Side-Chain Variants of a Nanobody Against a Leptospira Ferredoxin

The target is a 2Fe-2S family ferredoxin from Leptospira: MSNFYTKHVFVCENVRAEGERVSCGRSGSIQLLASLKKKMKDLSMEGKVRIQRAGCLDRCELGPVQVSYPEGRWFSLKTEEDVDIFLKYYIQSEQIEKIEHLIIKENQ

The starting binder is a 115-residue nanobody: QLQLVESGGGLVQAGGSMRLSCAASRNIIKFLAGWHRQAPGKQRELVAKIFGDFEEYADSVKGRFTISRDNTKNTVYLQMNSLKVEDTAVYYCAALNIARGKEYWGQGTQVTVSS

Here is the predicted structure of the unmutated complex.
């Protein structure tokens, strides 16, 4: 699937009722998405990279999750610092080696 | 395990309209769906894509083409209006399972726009 953006990032915003199975929305995903979108706007990146709200991506046990296409690369951004690192080394540049601690790796 | 079948292509006069359909063999609510086209001697290009309420279009078709979906019928549509000779191509439906990274393609349907 081709893309109109250099990156299309899908952010899990699935919310379950309190006391049910873990969900990205209750793990802070909603607040992080708002921060990410505001910072993207402040950097004038909205036309080059798309940040897309999505439902459950089936990985909520790993914390808040995001997946970026075309590469299919998975991230877990948990803090505002993580958002800043993601913007600097993934969105504004492609320095994957500086964000490896944020990448979810397939070990199986 | 997912099959996509396009229909609705054919011959149409310039300025005319045509609607393409893409029938999916399973529910594709959580898929990023889209239409591509390939004109003779050219590379395949993205025309439109849809995910939830999000739609995006190639500049060459904005205002003329509309992508939509009916999840109760597992079908994605491309409404093409104000057709031009340069829209002549084979049109392909594609769907990406964003949670699994799996991509599926239809066989294509020919659209020919005559002047």
């Amino acid at each position: 699937m081709s893309n109109f953006y250099t990156k299309h990032v899908f952010v899990c915003e699935n919310v379950r009722a309190e006391g049910e199975r873990v969900s990205c929305g209750r793990s802070g995903s909603i607040q992080l998405l708002a921060s990410l979108k505001k910072k993207m706007k402040d950097l004038s990146m909205e036309g080059k990279v798309r940040i897309q709200r999505a439902g459950c991506l089936d990985r909520c046990e790993l914390g808040p999750v995001q997946v970026s296409y075309p590469e299919g690369r998975w991230f877990s951004l948990k803090t505002e610092e993580d958002v800043d690192i993601f913007l600097k080394y993934y969105i504004q540049s492609e320095q994957i080696e500086k964000i490896e601690h944020l990448i979810i790796k397939e070990n199986q | 395990q997912l099959q996509l079948v396009e229909s609705g292509g054919g011959l149409v006069q310039a300025g005319g309209s045509m609607r393409l359909s893409c029938a999916a063999s399973r529910n594709i609510i959580k898929f990023l769906a889209g239409w591509h086209r390939q004109a003779p001697g050219k590379q395949r290009e993205l025309v439109a894509k849809i995910f939830g309420d999000f739609e995006e279009y190639a500049d060459s078709v904005k205002g003329r083409f509309t992508i939509s979906r009916d999840n109760t019928k597992n079908t994605v549509y491309l409404q093409m209006n104000s057709l031009k000779v340069e829209d002549t191509a084979v049109y392909y439906c594609a769907a990406l399972n964003i949670a699994r990274g799996k991509e599926y393609w239809g066989q294509g349907t020919q659209v020919t726009v005559s002047s």

The site combines a strand surface with neighboring loops. Target residues Met1 to Tyr5 meet the binder's framework and parts of its three binding loops, CDR1 to CDR3. Binder Phe51 and Phe54 cover the strands around target Gln52, while CDR3 reaches target Phe10, Leu57, Asp58 and Tyr69.

Numbering is sequential along each chain and follows no antibody scheme. All mutations are in the binder, and each design is built on the best so far, called the template. Structures and outcomes alike come from computation, not from experiment.

Design 1. The Gly34→Lys, Asn97→Asp mutant looks like a step backward in predicted binding. Gly34 in CDR1 only grazes target Met1, and Asn97 in CDR3 only grazes target Tyr69. The mutant docks differently: Lys34 forms a salt bridge with target Glu100, near the like charge of target Lys105, and Asp97 has no steady partner. The original arrangement may lack room for a long side chain at 34.

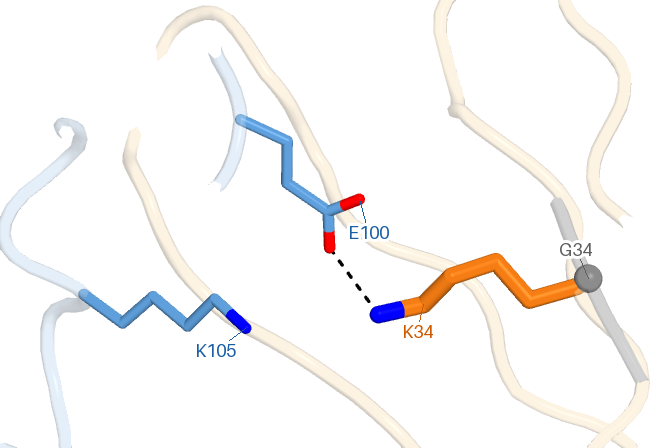
Gly34→Lys near target Glu100 and Lys105, with the old binder laid onto the new pose (old side chain gray, new orange, target blue). The close-ups each come from a single predicted structure, whose polar contacts are dashed; the text goes by what most predictions agree on, which may be fewer bonds.

Design 2. As a result of Glu56→Asp and Ala58→Met, predicted affinity increases. Both CDR2 positions still lie against target Phe4, and Asp56 keeps the hydrogen bond to target Tyr5. The shorter acid may make that bond with less loss of flexibility, but the unchanged contacts do not show which mutation helps. This design becomes the template.

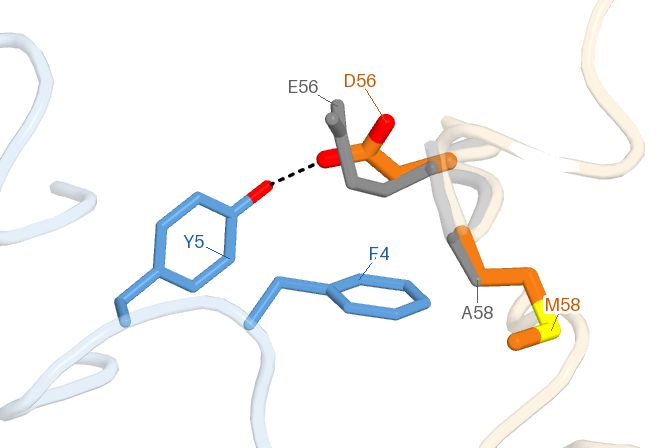
Glu56→Asp and Ala58→Met beside target Phe4 and Tyr5.

Design 3. Once Phe51→Leu and Arg100→Glu are introduced, binding is expected to fall far below the template's, and no reliable complex emerges. Phe51 in CDR2 covers target Phe10, Gln52 and Ala54, a patch that leucine may be too small to span. Arg100 in CDR3 pairs with target Asp58 in the starting design, though not in the template, so a glutamate here could be repelled.

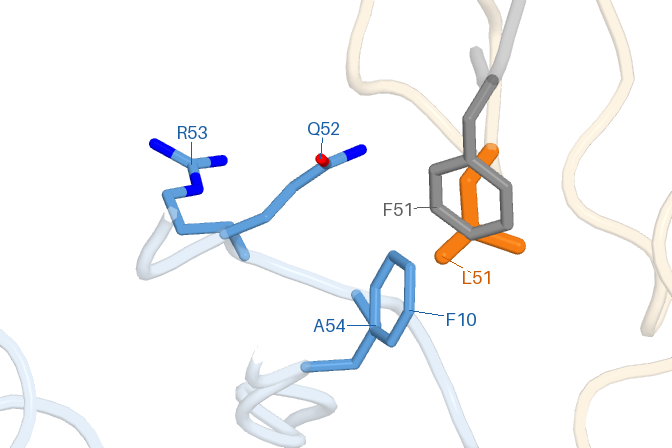
Phe51→Leu with target Phe10, Gln52, Arg53 and Ala54.

Design 4. With Lys49→Thr and Ile98→Leu in place, modelled binding is stronger than the template's. Thr49 in CDR2 stays against target Phe4 but gives up the lysine's hydrogen bonds to target Asn3 and His8. Leu98 in CDR3 retains contact with target Phe10, Leu57 and Tyr69, and binder Trp105 now meets target Met1. Removing a partly buried charge may repay the lost bonds. Both mutations enter the template.

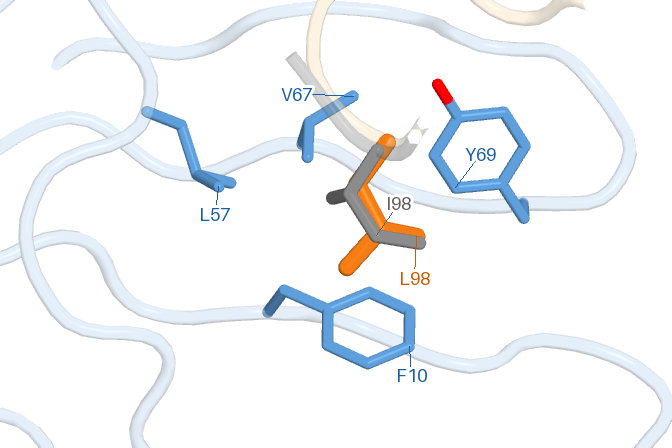
Ile98→Leu among target Phe10, Leu57, Val67 and Tyr69.

Design 5. Following Lys30→Ile, Met58→Val and Leu96→Ile, the complex shows severely impaired predicted binding and cannot be modelled with confidence. In the template, Lys30 of CDR1 rests on target Leu57 and forms a salt bridge with target Asp58, which isoleucine cannot do. Leu96 lies on target Tyr69, while Met58 by now only brushes target Phe4. The lost charge pair is one plausible cause.

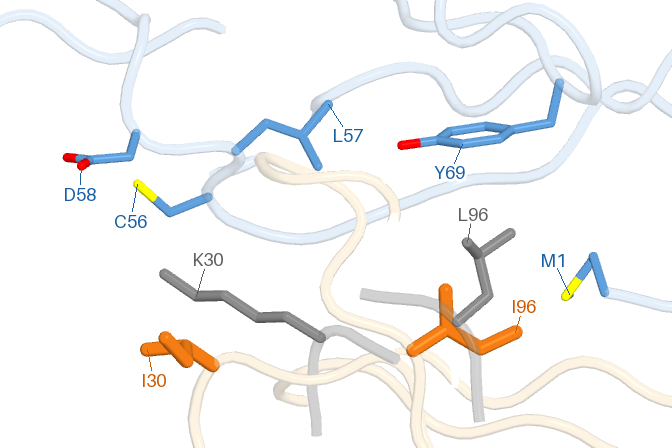
Leu96→Ile and Lys30→Ile with target Met1, Leu57, Asp58 and Tyr69.

Design 6. The Lys30→Ile, Leu32→Phe, Leu96→Ile mutant looks like a large step backward in the prediction, with no dependable structure. Leu32 in CDR1 touches target Met1, where a ring might be crowded. Since the other two mutations recur from design 5, however, suspicion falls first on that shared pair.

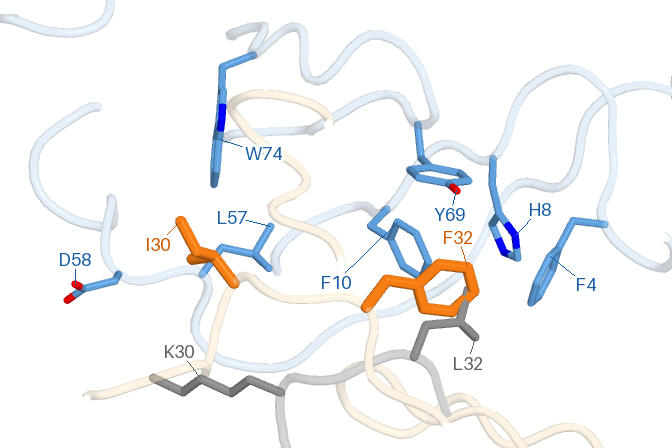
Leu32→Phe and Lys30→Ile with target Phe4, His8, Phe10, Leu57 and Asp58.

Design 7. As a result of Met58→Ala and Ala99→Ile, computed affinity drops sharply, and the binder's placement becomes uncertain. Met58 has little contact to lose. Ala99 in CDR3 skims target Leu57, Asp58, Tyr69 and Trp74, so a bulky, branched replacement may be hard to fit beside binder Leu98.

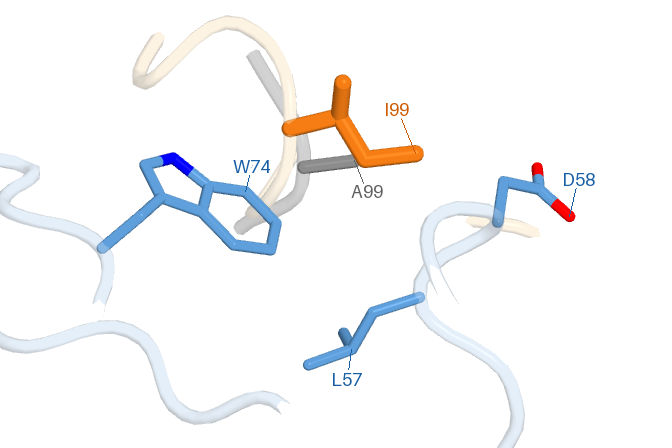
Ala99→Ile near target Leu57, Asp58 and Trp74.

Design 8. Once Lys30→Leu, Thr49→Asn and Phe54→Ile are made, binding is expected to decrease greatly, and no trustworthy pose remains. Position 30 again loses the charge that pairs with target Asp58. Asparagine offers target Phe4 a more polar neighbor, and isoleucine removes the flat ring that lies on target Arg50 and Gln52. Any of these could contribute.

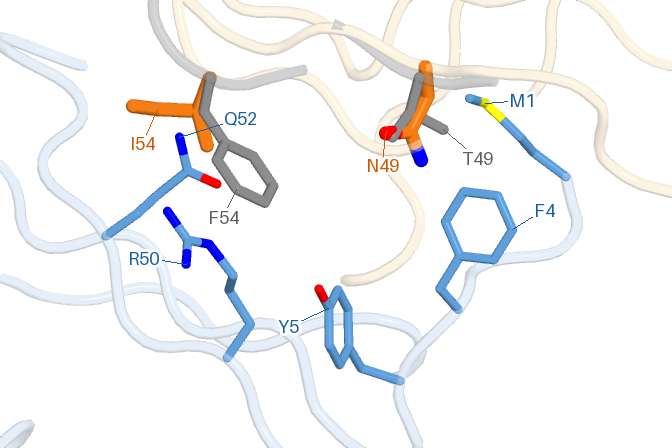
Phe54→Ile and Thr49→Asn, laid onto the template's pose, with target Phe4, Tyr5, Arg50 and Gln52.

Design 9. With Phe54→Tyr and Leu98→Phe in place, predicted binding is much weaker than the template's. Tyr54 keeps target Gln52 but trades target Arg50 for Arg53, and binder Asp56 gains a salt bridge to that Arg50. Phe98 extends to target Val67 and Trp74, yet the backbone hydrogen bonds from binder positions 98 and 101 to target Tyr69 both disappear. The ring probably displaces CDR3, at a cost the added contacts cannot repay.

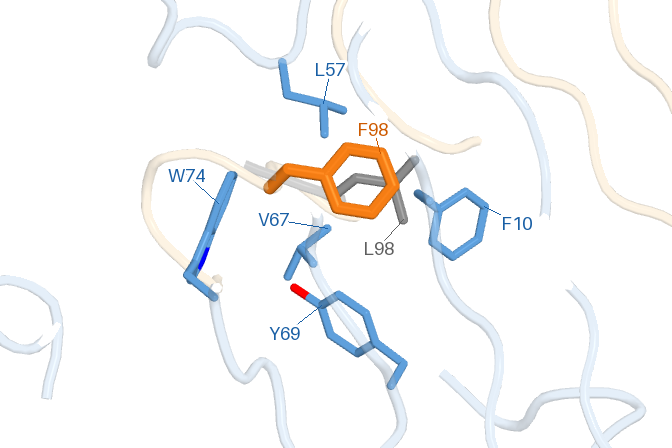
Leu98→Phe among target Phe10, Leu57, Val67, Tyr69 and Trp74.

Design 10. Following Phe54→Leu, Ala94→Gly and Gly101→Ala, computed binding is badly impaired and the docking is unresolved. Leucine removes the ring over target Arg50 and Gln52, while glycine at 94 deletes a methyl group against target Met1. Gly101 bonds through its backbone to target Tyr69, perhaps in a conformation that alanine adopts poorly.

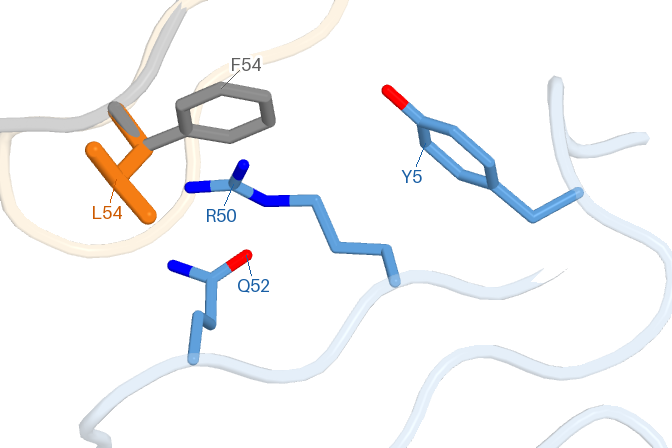
Phe54→Leu, laid onto the template's pose, with target Tyr5, Arg50 and Gln52.

Design 11. The Thr49→Lys, Leu98→Met mutant is predicted to be a major setback and yields no convincing complex. Lysine returns a charge beside target Phe4, and methionine puts a more flexible chain against target Phe10, Leu57 and Tyr69. Earlier templates dock with Lys49, so methionine or the combination is the likelier problem.

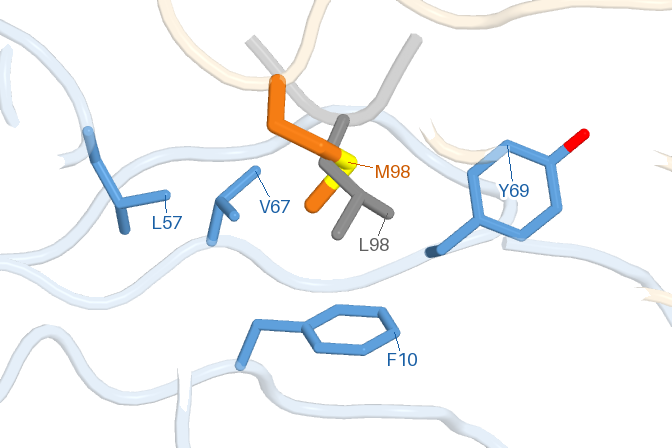
Leu98→Met with target Phe10, Leu57, Val67 and Tyr69.

Design 12. As a result of Leu32→Met, Asp56→Glu and Leu98→Phe, predicted affinity falls steeply, leaving no reliable geometry to inspect. The first two mutations lengthen side chains that meet target Met1 and target Phe4 and Tyr5, respectively. Phe98 may again disturb the backbone bonds to target Tyr69, as suspected in design 9.

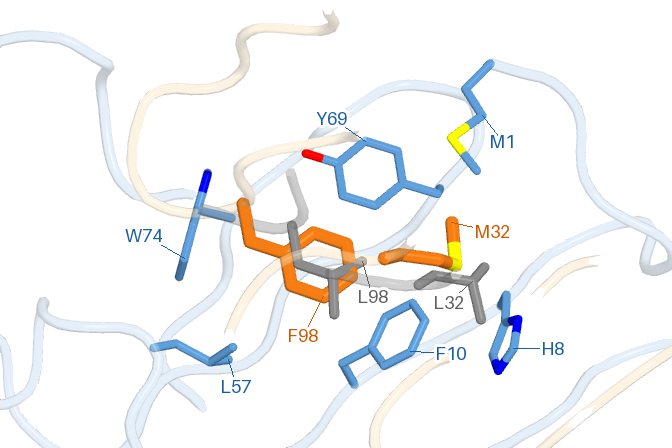
Leu98→Phe and Leu32→Met with target Met1, Phe10, Leu57 and Tyr69.

Design 13. Once Asp56→Leu and Glu103→Leu are introduced, binding is expected to weaken drastically, and the model finds no clear pose. Asp56 hydrogen-bonds to target Tyr5, and Glu103 in CDR3 to the backbone of target Met1. A leucine side chain can make neither bond, which suggests that this end of the target needs polar partners as well as packing.

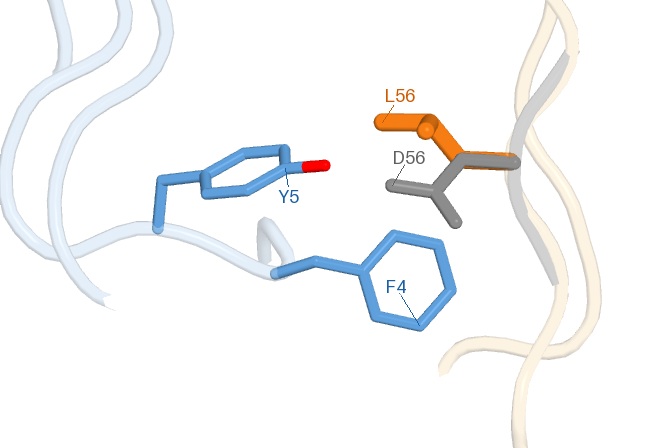
Asp56→Leu, laid onto the template's pose, beside target Phe4 and Tyr5.

Design 14. With Asp56→Glu and Leu98→Phe in place, modelled binding is far weaker than the template's, again without a credible structure. This is design 12 with Leu32 retained, so the loss does not require Met32. Because Glu56 reaches target Tyr5 in the starting design, the ring at 98 is the stronger suspect.

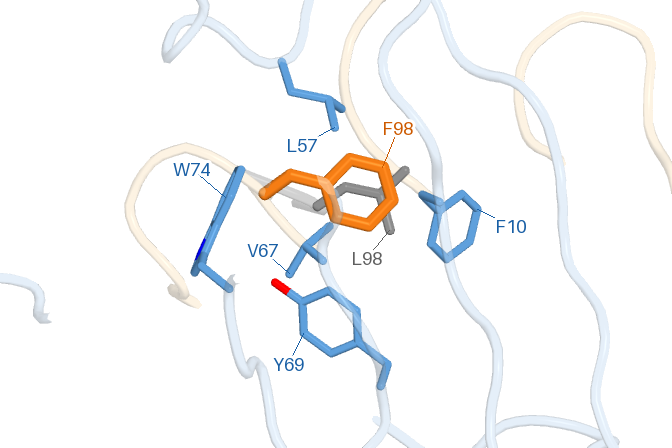
Leu98→Phe beside target Phe10, Leu57, Val67, Tyr69 and Trp74.

Design 15. Following Met58→Gly, Leu96→Ile and Glu103→Val, the complex shows greatly impaired predicted binding. Position 58 remains in marginal contact with target Phe4, and Ile96 touches target Met1 as well as Tyr69. Val103 still meets target Met1 but cannot hydrogen-bond to its backbone. That loss echoes design 13, although Ile96 also appears in the poorly ranked designs 5 and 6.

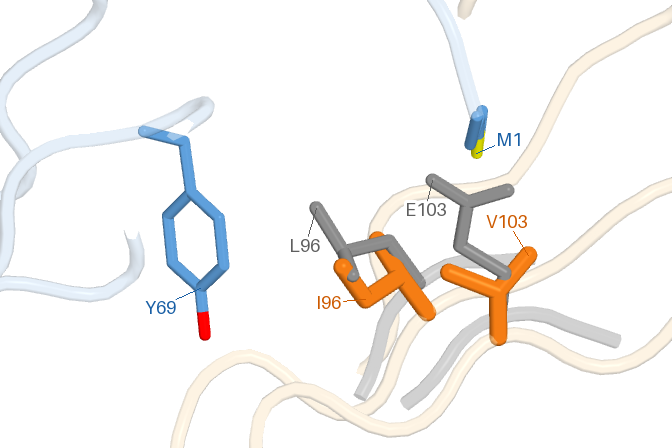
Leu96→Ile and Glu103→Val with target Met1 and Tyr69.

Design 16. The Met58→Ala, Leu98→Ile, Ala99→Ile mutant looks like an improvement in predicted binding. Ile98 keeps target Phe10 and Tyr69, including the backbone bond, while Ile99 takes over the packing against target Leu57. Ala58 sits against target Phe4, and binder Lys30 gains a hydrogen bond to the backbone of target Ala54. Design 7 differs only in having Leu98, so the isomer at 98 is decisive in this background, probably because positions 98 and 99 must fit together. All three mutations enter the template.

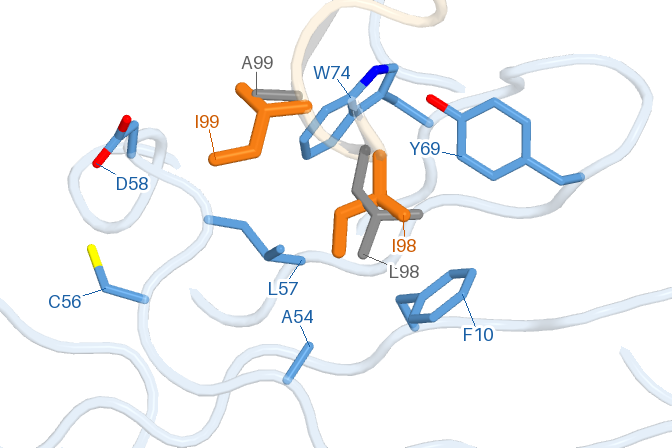
Leu98→Ile and Ala99→Ile with target Phe10, Ala54, Leu57 and Tyr69.

Design 17. As a result of Ala33→Val, Gly34→Val and Glu103→Gln, computed affinity decreases sharply. The two small CDR1 residues lie just within reach of target Met1, whereas neither valine holds a contact. The binder shifts, Gln103 leaves target Met1 to graze target Tyr69, and binder Leu32 and His36 also lose Met1. His36 gives up its bond to the backbone of target Ser2 too. Added bulk may close the space that receives the target's first residue.

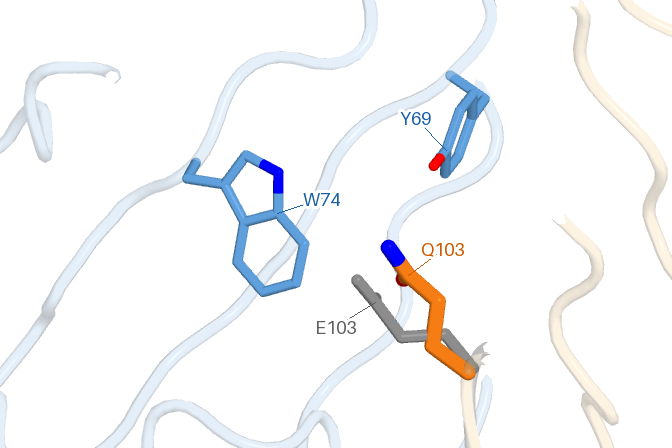
Glu103→Gln near target Tyr69 and Trp74, with the old binder laid onto the new pose.

Design 18. Once Ile98→Met and Gly101→Glu are made, binding is expected to drop far below the template's, with no well-defined complex. Both original residues form backbone hydrogen bonds to target Tyr69. A flexible methionine, also present in design 11, and a charged side chain in place of glycine could each unsettle this stretch of CDR3.

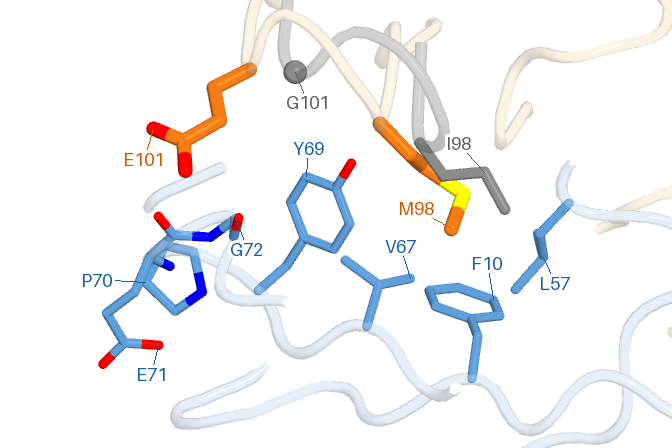
Ile98→Met and Gly101→Glu with target Phe10, Leu57, Tyr69 and Glu71.

The best design overall is design 16, whose sequence is: QLQLVESGGGLVQAGGSMRLSCAASRNIIKFLAGWHRQAPGKQRELVATIFGDFEDYADSVKGRFTISRDNTKNTVYLQMNSLKVEDTAVYYCAALNIIRGKEYWGQGTQVTVSS

It differs from the start by Lys49→Thr, Glu56→Asp and Ala99→Ile, since positions 58 and 98 have returned to their original residues. Its interface is modelled with confidence, and its predicted binding is far better than the starting design's.

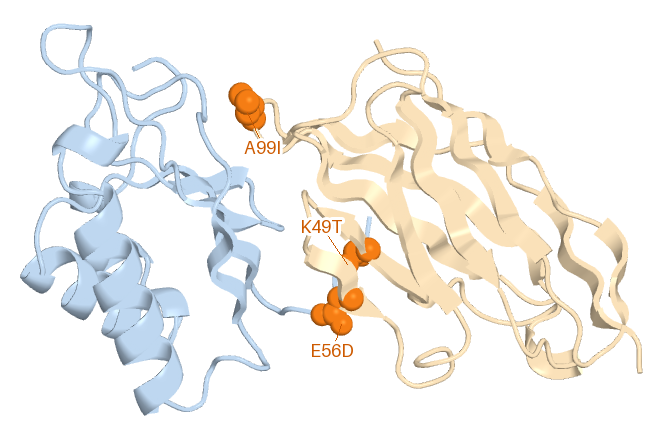
The final complex, with the target pale blue, the binder pale orange and side chains that differ from the start as orange spheres.

At the start of the target chain, the predictions favor a binder that combines close packing with polar partners. Binder Leu32, His36, Ala94, Glu103 and Trp105 surround target Met1, with His36 and Glu103 bonding to the target backbone and positions 33 and 34 staying small. Binder Leu46 and the compact Thr49, Asp56 and Ala58 meet target Phe4, and Asp56 also bonds to target Tyr5.

Across the rest of the site, they favor phenylalanines at binder positions 51 and 54 over the strands, and a lysine at 30 to bond with the target loop spanning Ala54 to Asp58. In CDR3, they favor Leu96, the Ile98–Ile99 pair and Gly101, which cover target Phe10, Leu57 and Tyr69 while preserving the backbone bonds to Tyr69.

The predictions disfavor designs with phenylalanine or methionine at 98, Leu98 beside Ile99, isoleucine at 96, a side chain at 34 or 101, aliphatic replacements at 51 or 54, or nonpolar residues at 30, 56 or 103. Because these mutations come in groups, each warning is an inference. Taken together, they favor adding hydrophobic contact only where the hydrogen bonds to target Met1 and Tyr69 survive.